A Minibinder for a Sphingomonas STAS/SEC14 Domain-Containing Protein

The target is a STAS/SEC14 domain-containing protein from the bacterium Sphingomonas, and the sequence below may be just one domain of it. The site is a patch where helices and loops meet, offering oily, polar and positively charged side chains close together. All structures and binding effects described here are computed predictions; nothing has been measured.

Target sequence: MTLIPIADDPAFAAGIDPATRRLDFALFGHWDLPTVTRFETAIRATVARLPSLGIRPGDQVALFDTTRFTVQSPDVLAALGRIASDPRVTSRRIALVLASALLRMQAKRAMPHLAFFDSRDAALGWLAGNEPPPA

Starting binder: MSKKKVERMKELIEEIIEALEEKSGELTEKQKKYLEEFKELRKVFEEAEDEEEYFEDAKELIKLFLKSDEDDGGELFDFFKEGFEEIEDDD

On the target, the helical part of the site contains P74, L77, A101, L102, M105, Q106 and R109. The loops add H30, T70, V71, Q72, S73, A99 and S100. A101, L102 and M105 offer an oily surface, R109 carries a positive charge, and S100, Q72 and S73 can form hydrogen bonds. The binder is a 91-residue helical minibinder rich in acidic residues. The starting model gives no placement on the target that can be trusted, so its contacts cannot be read. It serves as the first reference, and each candidate is compared with the reference of its moment.

Q: What happens when the binder's E60, on helix 3, becomes glutamine? E60Q removes a negative charge but keeps nearly the same size.

A: The candidate scores about level with the reference, which stays in place. Neither model has a trustworthy placement, so contacts cannot explain the tie.

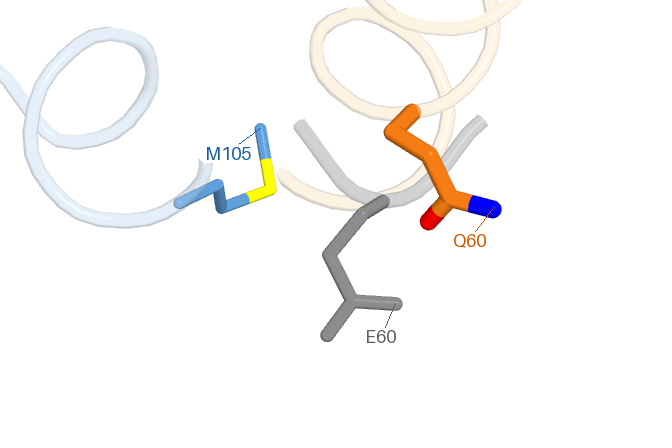
Close-up of E60Q, with the old side chain in gray, the new one in orange and the target's M105 in blue. The close-ups each come from a single predicted structure, whose polar contacts are dashed; the description keeps to bonds found in a majority of the models.

Q: What if two acids on helix 3 change together, with E53D shortening one and E60K reversing the charge of the other?

A: Binding is predicted to be about the same, and the reference is kept. The placement is still uncertain, so the pair's effects cannot be traced to contacts or separated from each other.

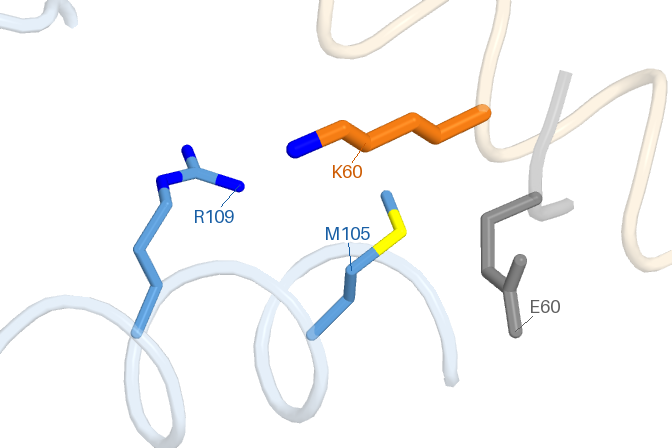
Close-up of E60K, with the target's M105 and R109.

Q: Further along helix 3, how does the candidate with D72S fare, where a small neutral serine replaces an acid?

A: It ranks roughly equal to the reference as a predicted binder, so the swap is not carried forward. No reliable contact is available at this position before or after. One cautious inference is that the charge at position 72 matters little.

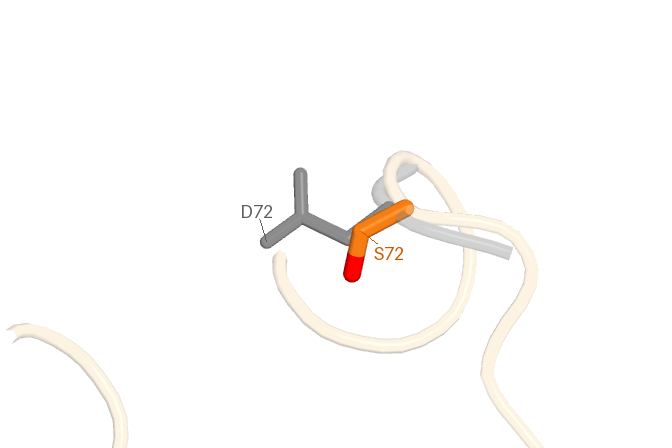
Close-up of D72S, with the old binder laid onto the new pose and no target residue close enough to be drawn.

Q: Does D57 on helix 3 tolerate D57N, which keeps the size and polarity but drops the negative charge?

A: This candidate scores below the reference, which remains unchanged. Without a dependable pose the contacts give no reason, though the lost charge is a possible one.

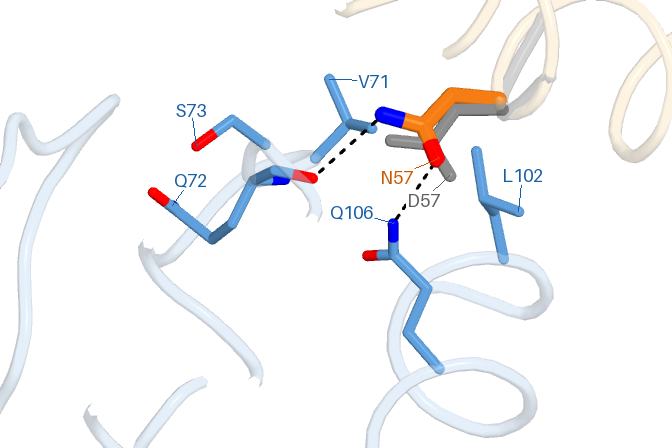
Close-up of D57N, with the old binder laid onto the new pose and the target's V71, Q72, S73, L102 and Q106.

Q: On helix 2, what does E37V do, trading a charged side chain for a smaller, oily one?

A: It is predicted to diminish binding, and the reference stands. The models do not show reliably what residue 37 touches. Losing an acidic, polar group may be the cause, but that is an inference from chemistry alone.

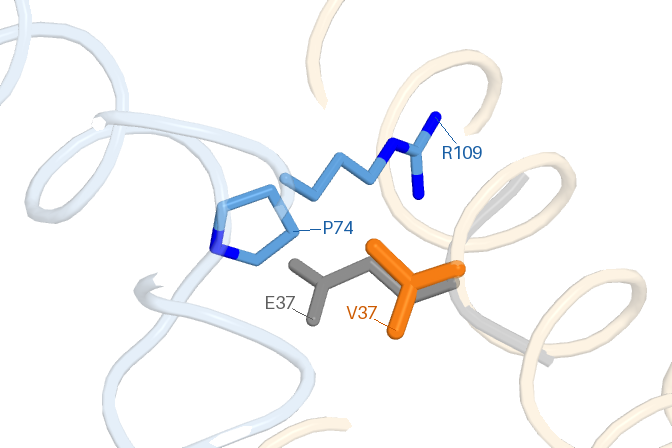
Close-up of E37V, with the old binder laid onto the new pose and the target's P74 and R109.

Q: How does a candidate with both L41E and E53K compare? The first puts a charge in place of an oily residue on helix 2, and the second reverses a charge on helix 3.

A: It is a poorer predicted binder than the reference, so neither swap is kept. Contacts remain unreadable in both models. Charging an oily position could be costly, but the two swaps came together and the loss cannot be assigned to either.

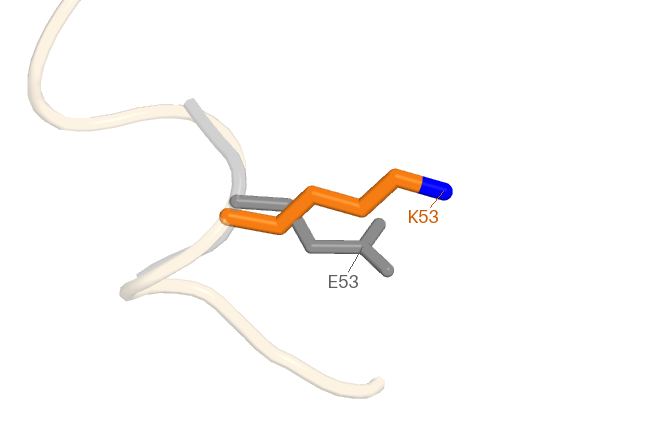
Close-up of E53K, with the old binder laid onto the new pose and no target residue close enough to be drawn.

Q: What if D57 becomes histidine? D57H brings in a larger ring that is mostly neutral or partly positive.

A: Predicted binding drops, and the reference holds its place. There is again no trusted contact to compare. Like D57N, this swap removes the acid, which fits the idea that a negative charge is useful here.

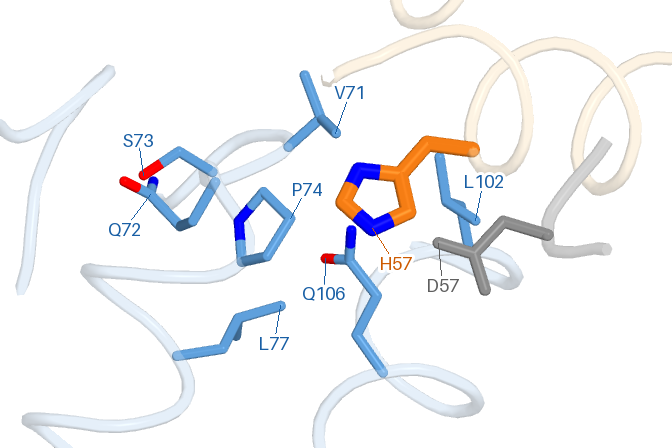
Close-up of D57H, with the target's V71, Q72, S73, P74, L77, L102 and Q106.

Q: And if D57V is combined with L61F, so that helix 3 gains an oily residue at one position and an aromatic ring at another?

A: The pair scores below the reference and is set aside. D57V is a third swap that removes the acid at 57, in keeping with the earlier inference. Even so, the pose is uncertain and this candidate alone cannot show what L61F contributes.

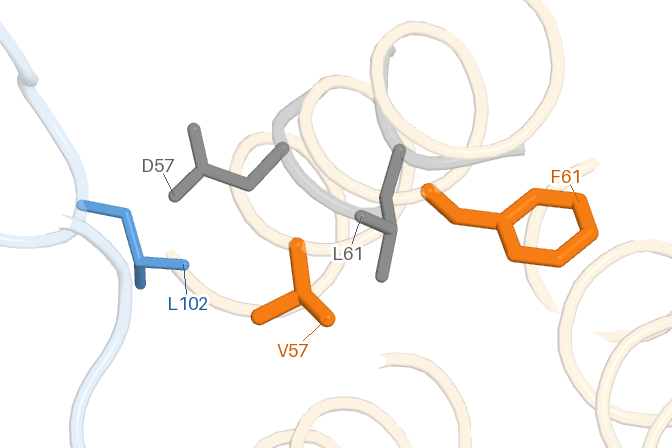
Close-up of D57V and L61F, with the old binder laid onto the new pose and the target's L102.

Q: In the loop between helices 2 and 3, what follows from A48S, which swaps one small side chain for another that carries a hydroxyl?

A: This candidate is a better predicted binder and becomes the new reference. Its model now has a placement that can be read, yet S48 makes no lasting contact with the target. The contacts therefore do not explain the gain.

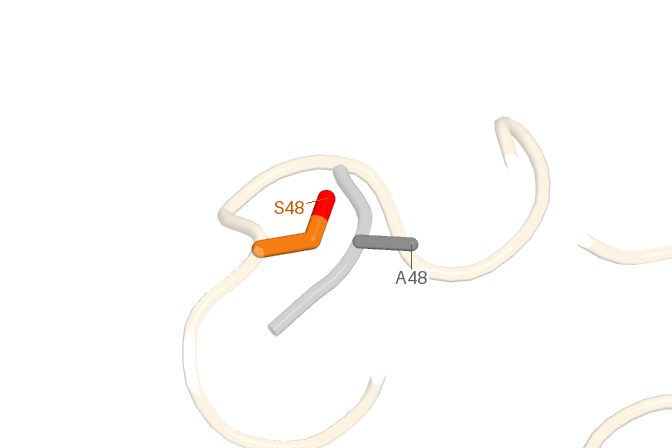
Close-up of A48S, with no target residue close enough to be drawn.

Q: With A48S in the reference, does E40Q on helix 2 matter? It removes a charge at almost constant size.

A: Hardly: the candidate scores about the same, and the reference does not change. E40 rests against the target's T70, and Q40 does too. The charge appears to add little at this spot.

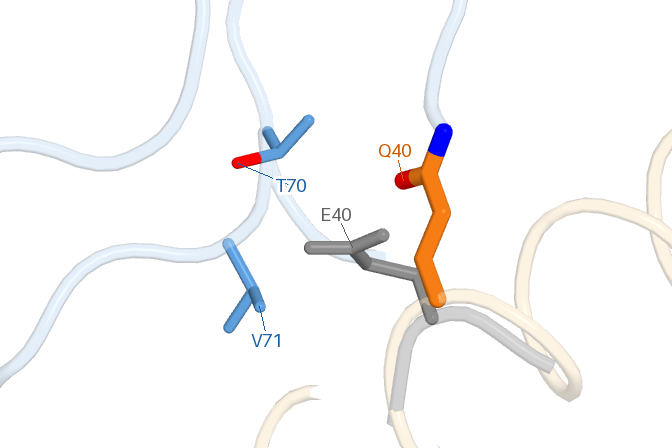
Close-up of E40Q, with the target's T70 and V71.

Q: What does L61F do when it is made alone on the A48S reference, putting a flat aromatic ring where helix 3 had leucine?

A: It is predicted to boost binding by a large margin, and the reference now carries A48S and L61F. L61 lies against the target's L102, while F61 covers A101, L102 and M105. Elsewhere, the binder's Y54 gains contact with Q72 and D57 with M105. The larger oily ring probably suits this oily patch better.

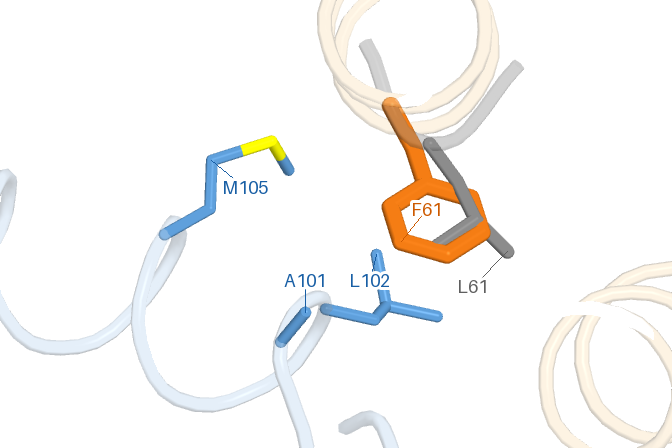
Close-up of L61F, with the target's A101, L102 and M105.

Q: Can the oily pair on the two helices be altered together, with L41H adding a more polar ring and F61W a bulkier one?

A: The candidate scores far below the reference, and both swaps are dropped. In the reference, L41 packs against L102, and F61 against A101, L102 and M105. The new model has no dependable placement, so those contacts can no longer be confirmed. Polarity at 41 or bulk at 61 might be at fault, but this pair cannot tell them apart.

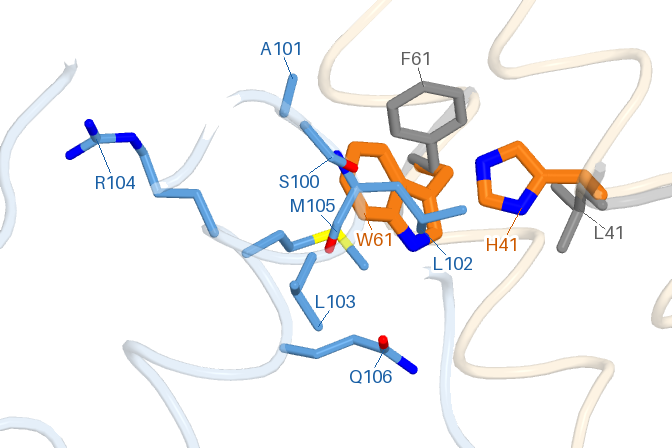
Close-up of F61W and L41H, with the variant laid onto the earlier design's pose and the target's S100, A101, L102, L103, R104, M105 and Q106.

Q: What about replacing two acids on helix 3 with large oily residues, E53L and E60W?

A: Predicted binding falls sharply, and the reference is retained. E53 sits against P74 but near the like-charged D75, whereas L53 only grazes P74. E60 touches M105 and forms a salt bridge with R109. W60 reaches L102 and M105 without that bridge. The binder's V44 gains H30, but E37 and F61 lose contact with A101, and D57 loses Q106. The missing salt bridge may contribute, though the swaps are not separated here.

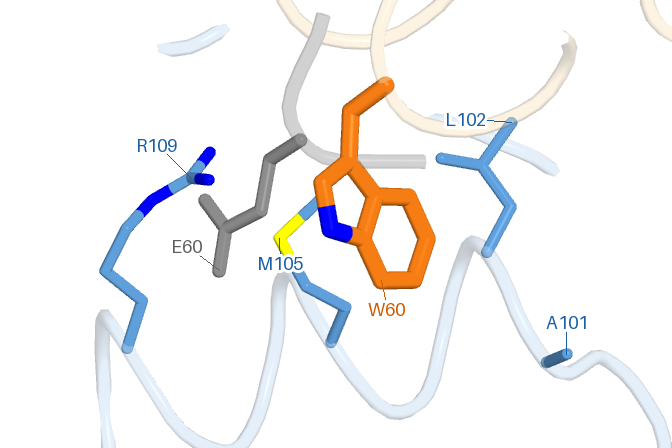
Close-up of E60W, with the target's A101, L102, M105 and R109.

Q: And E60W by itself, with E53 left alone?

A: The candidate is still a far poorer predicted binder, so the reference is unchanged. This one swap is enough for a large loss. W60 keeps M105 but gives up the salt bridge with R109. F61 also loses A101 and M105, and Y54 loses Q72, while K33 gains A99. Charge loss alone may not be the whole reason, since E60Q and E60K ranked level on the starting binder. The bulky tryptophan may also disturb its neighbors.

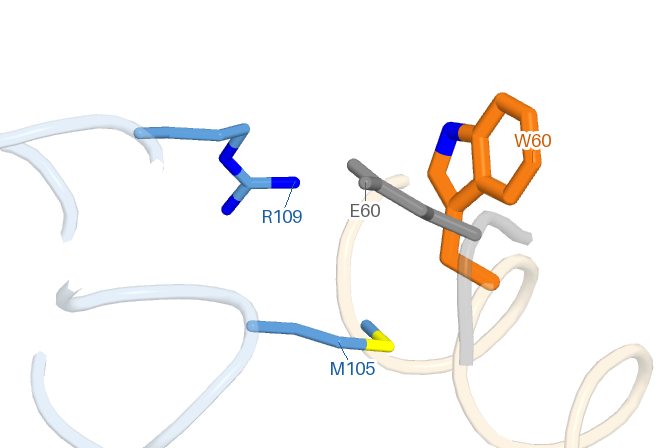
Close-up of E60W as a single swap, with the target's M105 and R109.

Q: Does E40L help, placing an oily side chain on helix 2 near the target's T70 and V71?

A: It makes little predicted difference, and the reference carries on. E40 has only a light touch on T70 and V71, while L40 packs more firmly on T70. That contact brings no visible benefit, perhaps because this position matters little.

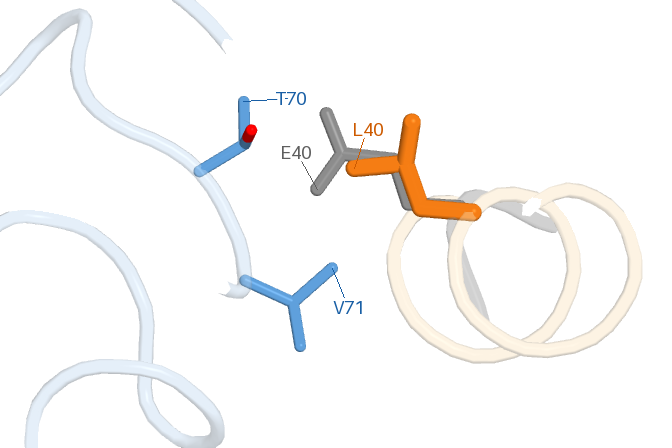
Close-up of E40L, with the target's T70 and V71.

Q: How much does the hydroxyl of Y54 on helix 3 count, if Y54F removes it and leaves the ring?

A: Without it, the candidate scores below the reference, which stays. Both Y54 and F54 pack on V71, Q72 and S73, so the ring's contacts survive. D57 loses its contact with M105. The lost polar group is a likely reason, given the polar residues nearby.

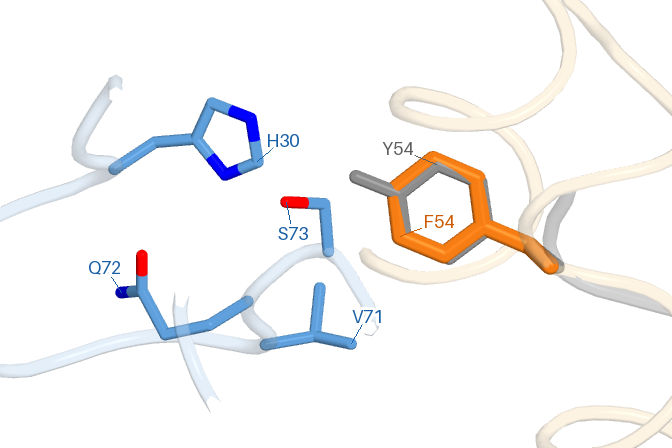
Close-up of Y54F, with the target's H30, V71, Q72 and S73.

Q: What if two acids on helix 2 are shortened together, E37D and E46D, with their charges kept?

A: The pair is predicted to improve binding, and both swaps join the reference. E37 and D37 each hydrogen-bond to S100 and to the backbone of A101 and L102. D37 packs on S100 and L102, where E37 packs on S100 and A101. Residue 46 has no steady contact in either form. E53 moves off P74 and away from D75, and D57 no longer packs on Q106. Less crowding of like charges could help, but the gain cannot be divided between the swaps.

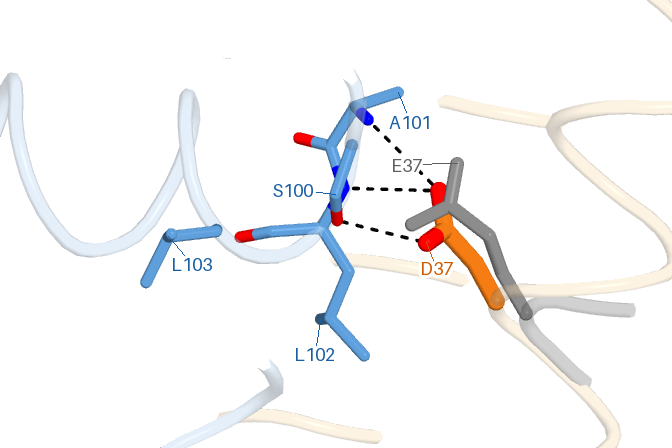
Close-up of E37D, with the target's S100, A101, L102 and L103.

The best design overall is this last reference, which combines A48S, L61F, E37D and E46D. It is a far better predicted binder than the starting design, and its modelled interface is confident.

Best design: MSKKKVERMKELIEEIIEALEEKSGELTEKQKKYLEDFKELRKVFDESEDEEEYFEDAKEFIKLFLKSDEDDGGELFDFFKEGFEEIEDDD

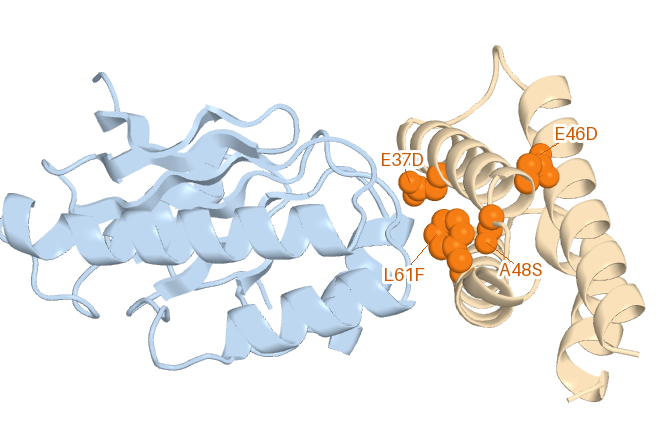
The whole complex, with the target in pale blue, the binder in pale orange and the side chains that differ from the start as orange spheres.

What does this target want from a binder? At its oily center, formed by A101, L102 and M105, the predictions favor phenylalanine at binder position 61. They also favor keeping L41 against L102, although both swaps tried there came with others. Y34 on A101 and V44 on V71 complete this packing but were never varied.

Around that center, the predictions favor acids in chosen places. D57 hydrogen-bonds to Q106 and pairs with R109, and every swap that removed its charge scored lower, one of them in company. E60 also pairs with R109. Tryptophan is strongly disfavored there, while glutamine and lysine made little difference in the early, unsettled models. At 37, an acid that reaches S100 and the nearby backbone looks preferable to valine, and the shorter aspartate appears in the best design.

Y54 is best left as tyrosine: its ring packs on V71, Q72 and S73, and it hydrogen-bonds to H30 and the backbone of S73. Position 40 seems tolerant, and A48S helps for reasons the contacts do not show. The predictions advise against trading the acid at 57 for a neutral residue, putting tryptophan at 60, or removing the hydroxyl at 54. Polar or charged swaps at 41 also look risky, though that remains less certain.